# Antibody Fv variants against a fatty acid kinase subunit A-like domain

Target sequence: MLEFKYDTQLLIEGEDLDEDVISRYFTENFKGDCLLAVGDEELIKIHFHTNEPWKVLEYCATLGEIYDIVVEDMDRQSRGLKG

Starting Fv: VH: EVQLVQSGAEVKKPGSSVKVSCKASGGTFSYYAISWVRQAPGQGLEWMGGIYILYGVANYAQKFQGRVTITADESTSTAYMELSSLRSEDTAVYYCARKGFGSSPEGSISWGQGTLVTVSS VL: NFMLTQPHSVSESPGKTVTISCTRSSGSISRRKVYWYQQRPGSAPTTVIYRDDERPSGVPDRFSGSIDSSSNSASLTISGLKTEDEADYYCQSAASSSNVKVFGGGTKLTVL

Predicted complex (target, then binder):
Amino acid sequence: MLEFKYDTQLLIEGEDLDEDVISRYFTENFKGDCLLAVGDEELIKIHFHTNEPWKVLEYCATLGEIYDIVVEDMDRQSRGLKG
Amino acid sequence: EVQLVQSGAEVKKPGSSVKVSCKASGGTFSYYAISWVRQAPGQGLEWMGGIYILYGVANYAQKFQGRVTITADESTSTAYMELSSLRSEDTAVYYCARKGFGSSPEGSISWGQGTLVTVSS
Amino acid sequence: NFMLTQPHSVSESPGKTVTISCTRSSGSISRRKVYWYQQRPGSAPTTVIYRDDERPSGVPDRFSGSIDSSSNSASLTISGLKTEDEADYYCQSAASSSNVKVFGGGTKLTVL
């Protein structure tokens, strides 16, 4: 069984994004693993495994326009089900 | 230590098109934003457009909208800029520039050596 | 659209300090990151400041960048001026509602 079942991915488009600030916020405020927060001040890709993807989306929406949002249940996928 | 190597100089006739390549080595190509910048003889730098390679998201300066297309081929780590309907005022050195994702030094910008495109009748 | 205005030329003696301004015509300079490039004659540009005030690896700490919101401008400051600093300098920033980039007109720095 996966400790964190939701594969959460999105893009954030903004003007003054800071990859390090965002990574630190995730580490301090969200439970999860496999964090990827990469990009520049204008466009950042998020990848994160968590059980509370709605919290991630809410935070990211405060930073800019979020889009290309994918949330998939990897535990269901490991059982051959649609995630 | 990212390096950008551009294709060689070209001489073109008015009305034709040119496609300049920019091959990257070092770092992870998908994590680049590539800009194209030109410099006419004796003039300053002019931004033409750019692409976020990982997402295929391109944007262009209004002046070049409809004449420029910026693409990338991840399998060869090469970005391309194609400028159509060439005029004599398009004579310039064309640069590619790479901004990497992440903090320093990945967040800084590396420049290719430039490609001279001469448009003459 | 907006413009970034730089002085056409500046000059100063070796060892002294020079400041090159970059004034934004509309929209706030502090909302978008400013980049500074050095271009020596016959060469491709190189980056000396990125994201307002950060230096790439290998750029001496006598190069610094700053933002002045009250004058809506960015500045590149070069202290301890050396003859190899003689070059053209360009600032760059982005439009407020898109990611379209604009360069300043460039400043020729002469070291006398």

The target is a fatty acid kinase subunit A-like middle domain-containing protein from Bacillota. The site has two acidic stretches, one spanning E13 to D20 and the other comprising D40, E41 and E42. Beside them, strand residues L11, V38 and L43 form a hydrophobic patch.

In the starting design, our first reference, heavy Y52, heavy K99 and several light-chain residues meet the acids, while heavy Y55 and heavy F101 lie on the patch. Binder residues are labelled heavy or light, and numbering is sequential along each chain. All structures and outcomes here come from computation, not measurement.

## 1. Heavy K99->R, light A94->R, light N99->R

Against the reference, heavy K99->R, light A94->R and light N99->R together are predicted to give a poorer binder. Beforehand, heavy K99 forms salt bridges with target D40 and E41, while light N99 rests on target E42 and light A94 grazes it. The mutant cannot be placed reliably, so its contacts are unknown and no single change takes the blame.

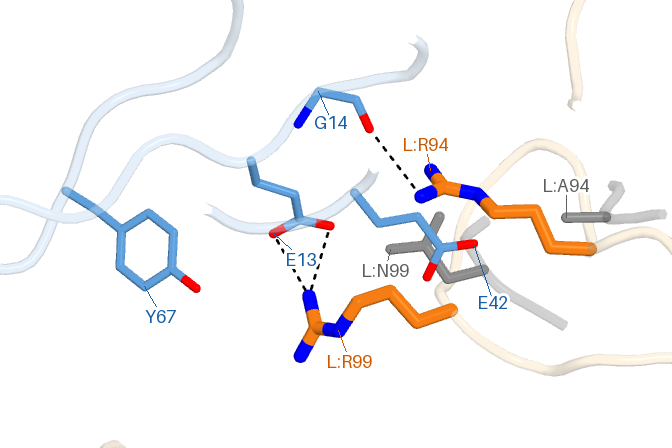
Light N99->R and A94->R near target E13, G14, E42 and Y67, with old side chains gray, new ones orange and target residues blue. These views use one predicted model apiece and draw its polar contacts as dashes; the description keeps to bonds found in a majority of the models.

## 2. Light A94->R

Light A94->R alone renders the Fv neither more nor less potent in predicted binding. Where alanine hardly reaches target E42, arginine lies against it and hydrogen-bonds to the target G14 backbone. However, light R32 loses its salt bridge to target E42, and light Y35 and N99 lose packing. Gains and losses may cancel, and the alanine stays.

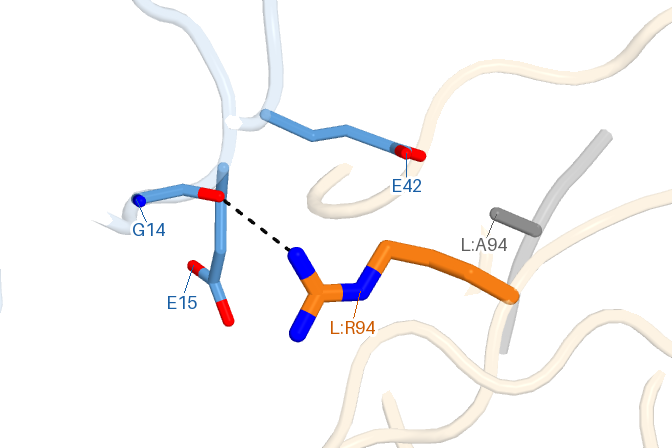
Light A94->R with target G14, E15 and E42.

## 3. Heavy K99->N

It would seem that heavy K99->N leaves predicted affinity far lower. The lysine, in CDR-H3, pairs with target D40 and E41. No dependable structure emerges for the mutant, but a short, neutral asparagine cannot form those salt bridges, which probably explains the loss.

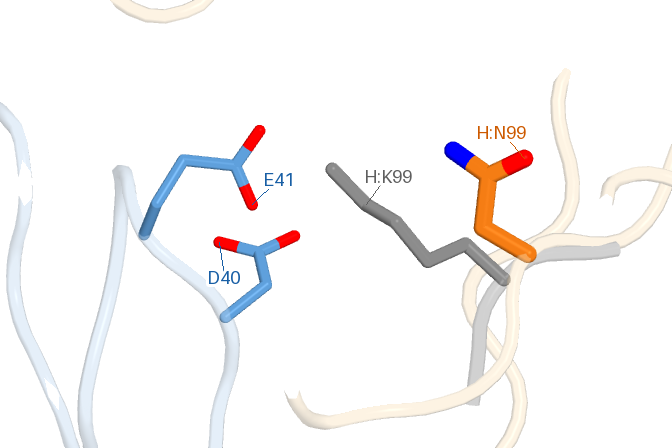
Heavy K99->N with target D40 and E41.

## 4. Light Y35->K

Light Y35->K is predicted to make a poorer binder than the reference. This CDR-L1 tyrosine lies against target E41 and hydrogen-bonds to it, whereas the lysine's placement is uncertain. A complementary charge on a flexible chain is apparently no substitute for a hydroxyl held on a rigid ring.

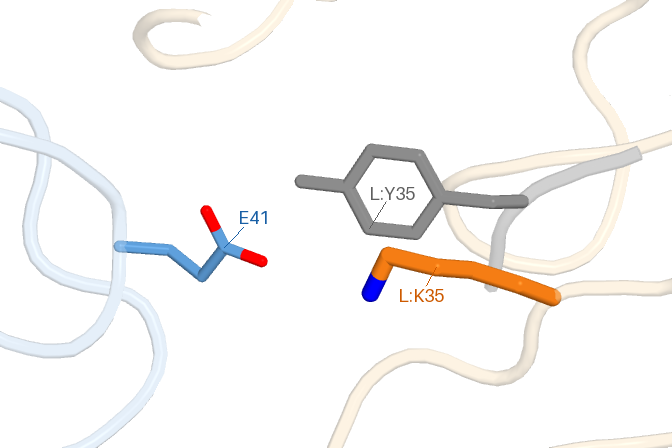
Light Y35->K with target E41.

## 5. Heavy Y55->F

Heavy Y55->F renders the Fv far more potent in modelled binding. In CDR-H2, tyrosine touches target L11 and L43, and phenylalanine extends this to target V38 and K45. Heavy V57 also meets target L43, although heavy Y52 loses its hydrogen bond to target E42 and light Y35 its packing against target E41. Without the hydroxyl, the ring probably settles better into the hydrophobic patch. This mutant becomes the reference.

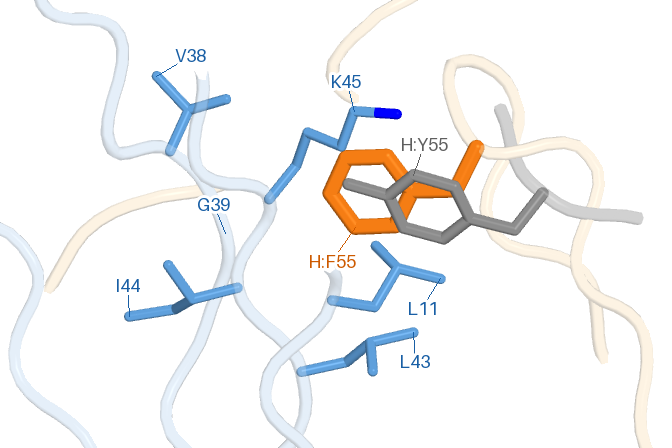
Heavy Y55->F with target L11, V38, L43 and K45.

## 6. Heavy Y52->F

Heavy Y52->F appears to leave computed affinity far lower. This CDR-H2 tyrosine sits against target D40 and L43 and hydrogen-bonds to the aspartate. The mutant's pose is too uncertain to read, but phenylalanine lacks the donor for that bond, a likely cause.

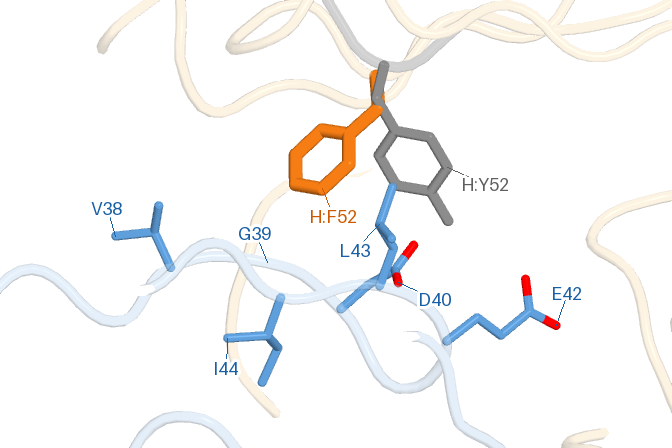
Heavy Y52->F with target D40, E42 and L43.

## 7. Light A94->S

Against the reference, light A94->S is predicted to give a better binder. In CDR-L3, serine turns a marginal contact with target E42 into a hydrogen bond. Elsewhere, heavy F55 gains target I44 and light N99 loses a hydrogen bond to target E13. A small donor plausibly satisfies the carboxylate without unsettling nearby salt bridges as arginine does. The serine joins the reference.

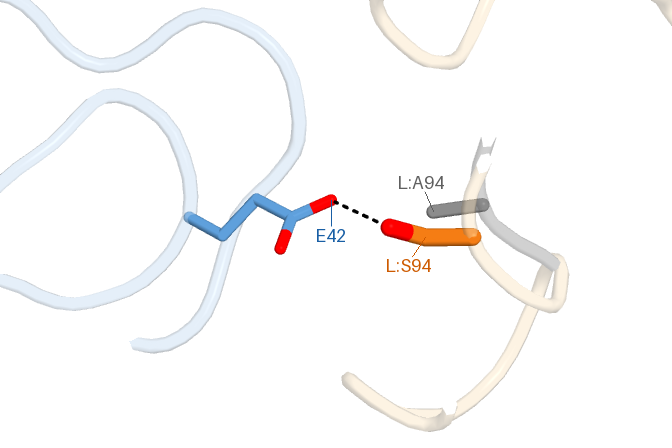
Light A94->S with target E42.

## 8. Light N99->R

Light N99->R renders predicted binding neither stronger nor weaker. Asparagine only skims target E13, E42 and L43, while arginine lies against them and forms a salt bridge with target E13. The added contacts do not explain the flat result, and the reference stands.

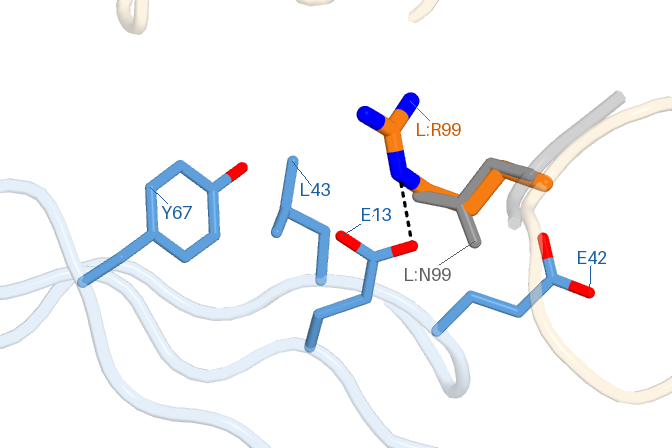
Light N99->R with target E13, E42, L43 and Y67.

## 9. Heavy V57->F

It would seem that heavy V57->F leaves modelled affinity lower. Valine fits against target L43, but phenylalanine only brushes target L43 and Y67. Heavy F55 loses target I44 and light R32 its packing against target E15, though light K33 gains packing against target D16. The ring may be too bulky for this edge of the patch.

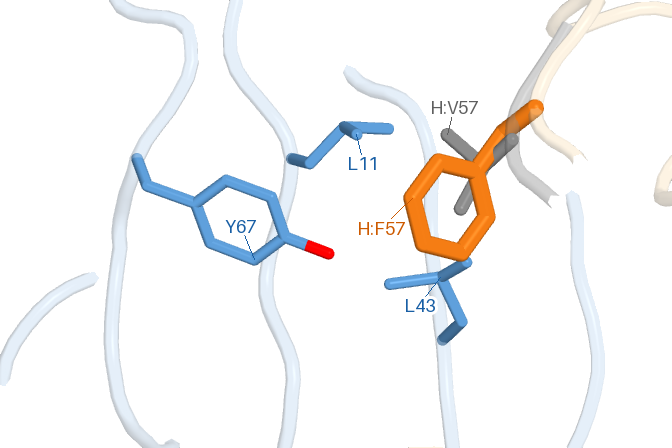
Heavy V57->F with target L11, L43 and Y67.

## 10. Heavy Y52->W

Heavy Y52->W is predicted to make a far poorer binder than the reference. Tryptophan still covers target D40 and L43 and adds target G39, but the hydrogen bond to the aspartate disappears. Heavy F55 also loses target V38 and I44, suggesting that the larger ring disturbs its neighbour.

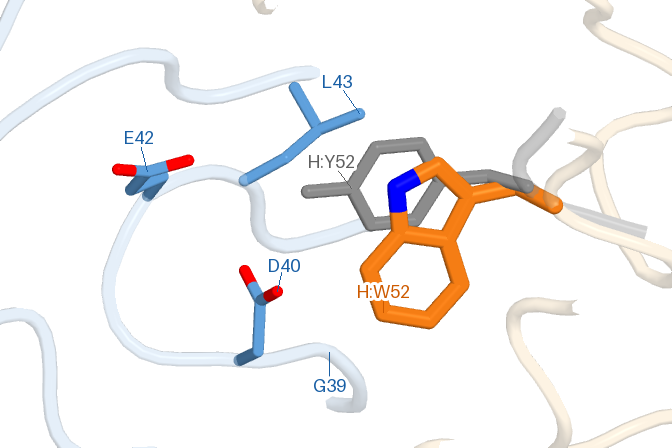
Heavy Y52->W with target G39, D40, E42 and L43.

## 11. Heavy A58->T, heavy G107->R, light N99->R

Heavy A58->T, heavy G107->R and light N99->R together render the Fv more potent in predicted binding. Heavy 58 makes no lasting target contact in either form. Heavy 107, in CDR-H3, goes from no stable contact to salt bridges with helical target residues E19 and D20. Light R99 repeats its contacts from mutant 8, and heavy G102 loses its backbone hydrogen bond with target G39.

Since light N99->R is neutral alone, heavy R107 is a plausible contributor, but no mutant isolates it. All three changes enter the reference.

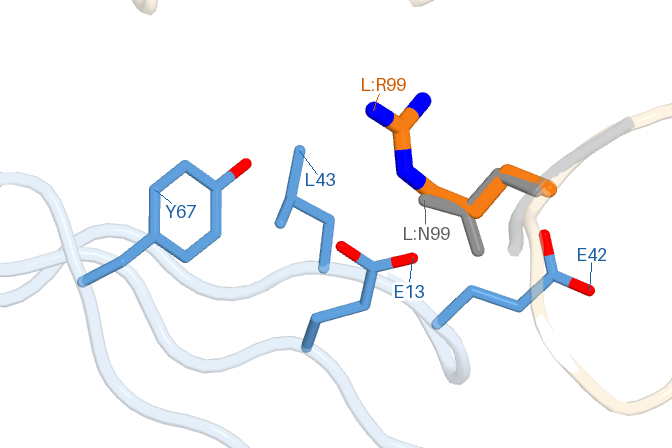
Light N99->R with target E13, E42, L43 and Y67.

## 12. Heavy F101->I

Heavy F101->I appears to leave computed affinity lower. Isoleucine keeps the ring's contacts with target V38 and G39 and adds target D40, and heavy G102 regains its backbone bond. However, heavy F55 loses target I44 and heavy R107 its salt bridge to target D20. The flat ring may support the surrounding loops better than a branched side chain does.

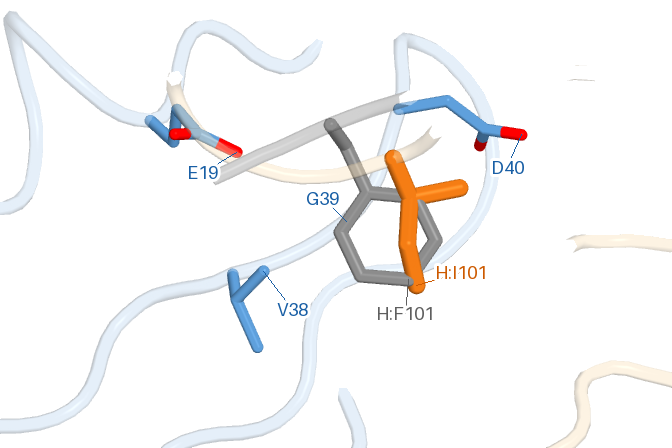
Heavy F101->I with target E19, V38, G39 and D40.

## 13. Heavy F55->Y

Against the reference, heavy F55->Y is predicted to give a poorer binder. Tyrosine retains target L11, L43 and K45 and hydrogen-bonds to the target L43 backbone, but gives up target V38 and I44. As in mutant 5, broad nonpolar contact seems worth more here than a hydroxyl.

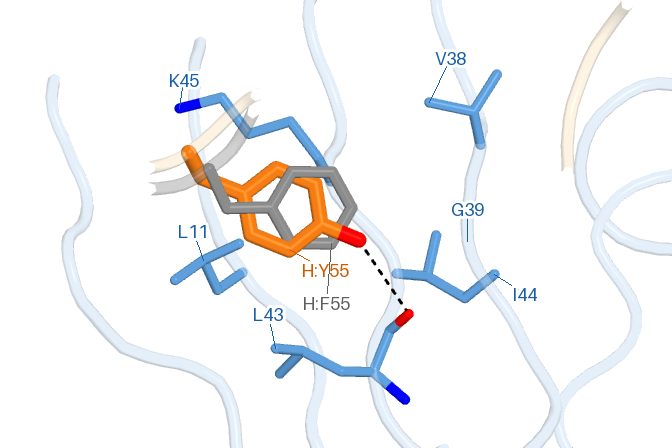
Heavy F55->Y with target L11, V38, L43, I44 and K45.

## 14. Heavy Y52->F

Heavy Y52->F, now on the current reference, renders the Fv less potent in modelled binding. The ring stays against target D40 and L43 without the hydrogen bond, and heavy K99 loses its packing against target D40. With the ring's own contacts preserved, the missing hydroxyl is the likely cause.

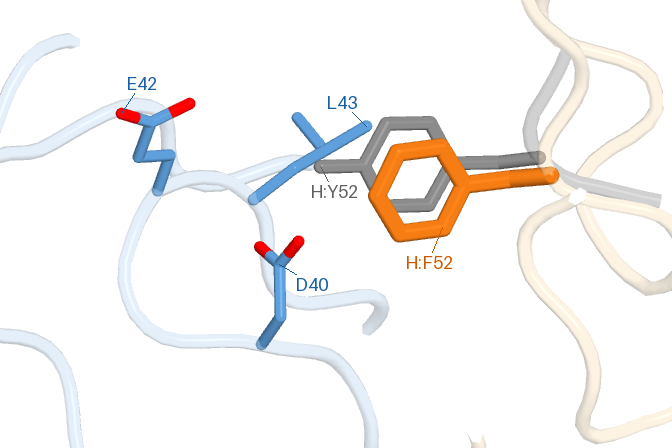
Heavy Y52->F with target D40, E42 and L43.

## 15. Heavy F101->I, heavy R107->G, light R99->N

It would seem that heavy F101->I, heavy R107->G and light R99->N leave predicted affinity lower. Isoleucine trades target V38 for D40, glycine drops the salt bridges to target E19 and D20, and asparagine drops the one to target E13. Gains elsewhere, including a salt bridge from light R32 to target E15, apparently fall short. Heavy F101->I is unfavourable alone, so the cost of removing the arginines remains unclear.

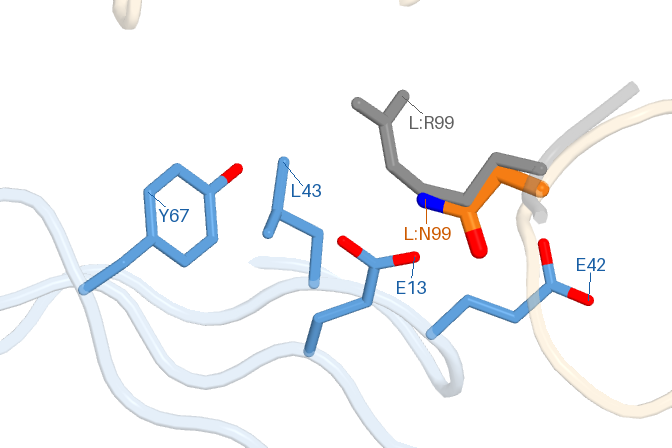
Light R99->N with target E13, E42, L43 and Y67.

## 16. Heavy Y52->K, heavy L54->W, light S96->H

Heavy Y52->K, heavy L54->W and light S96->H are predicted to make a far poorer binder than the reference. Lysine replaces the tyrosine's hydrogen bond with salt bridges to target D40 and E42. Heavy 54 shifts its faint contact from target L36 and V38 to K45, and light 96 loses its slight touch on target E15.

Heavy F55, V57 and K99 lose packing against target V38, L43 and D40, respectively. That may outweigh the new charge pairs, though the changes cannot be judged separately.

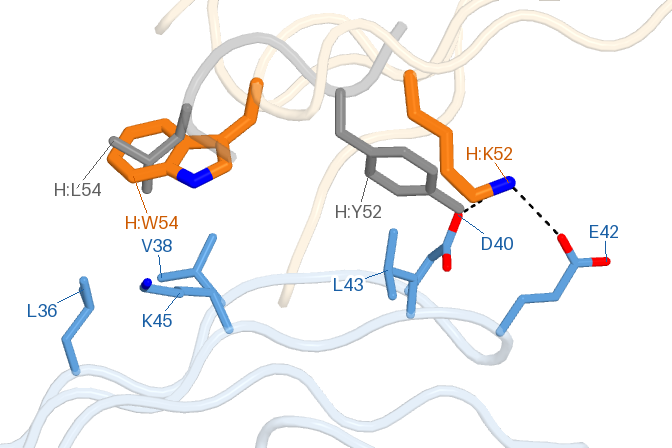
Heavy Y52->K and L54->W with target L36, V38, D40, E42, L43 and K45.

## 17. Light S96->K

Light S96->K renders the Fv neither more nor less potent in predicted binding. Serine and lysine both just graze target E15. No salt bridge forms, so the added charge probably remains in solvent. The reference is unchanged.

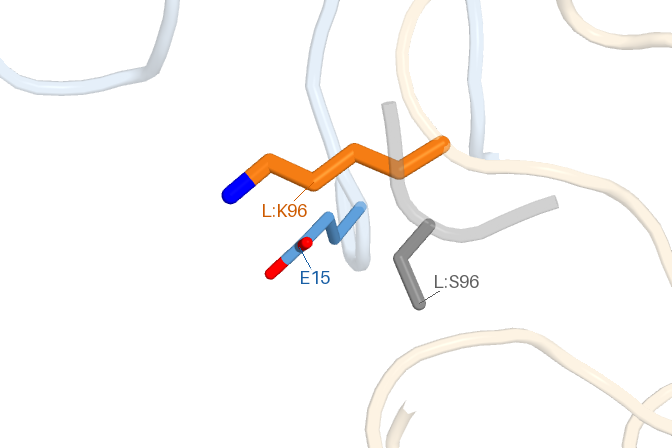
Light S96->K with target E15.

## The best design and what the target wants

Mutant 11 ranks best overall and is predicted to bind far better than the start. It carries heavy Y55->F, A58->T and G107->R, with light A94->S and N99->R.

Final Fv: VH: EVQLVQSGAEVKKPGSSVKVSCKASGGTFSYYAISWVRQAPGQGLEWMGGIYILFGVTNYAQKFQGRVTITADESTSTAYMELSSLRSEDTAVYYCARKGFGSSPERSISWGQGTLVTVSS VL: NFMLTQPHSVSESPGKTVTISCTRSSGSISRRKVYWYQQRPGSAPTTVIYRDDERPSGVPDRFSGSIDSSSNSASLTISGLKTEDEADYYCQSSASSSRVKVFGGGTKLTVL

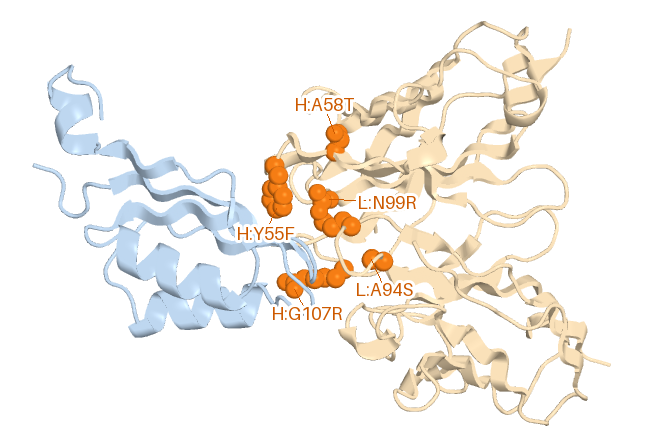
The final complex, with the target pale blue, the binder pale orange and side chains that differ from the start as orange spheres.

On the hydrophobic patch of target L11, V38 and L43, the predictions favor closely fitted nonpolar groups: phenylalanine at heavy 55 and 101, and a compact valine at heavy 57. Along target D40 to E42, they favor tyrosine at heavy 52 and light 35, lysine at heavy 99, and a small hydrogen-bond donor at light 94. Arginines at heavy 107 and light 99 reach further acids, although their benefit appears only in a combined change.

The predictions argue against a hydroxyl at heavy 55, a bulky ring at heavy 57, and removal of the hydroxyl at heavy 52 or the charge at heavy 99. Acidic as the site is, they do not reward positive charge by itself, and favor polar contacts that leave the neighbouring packing intact.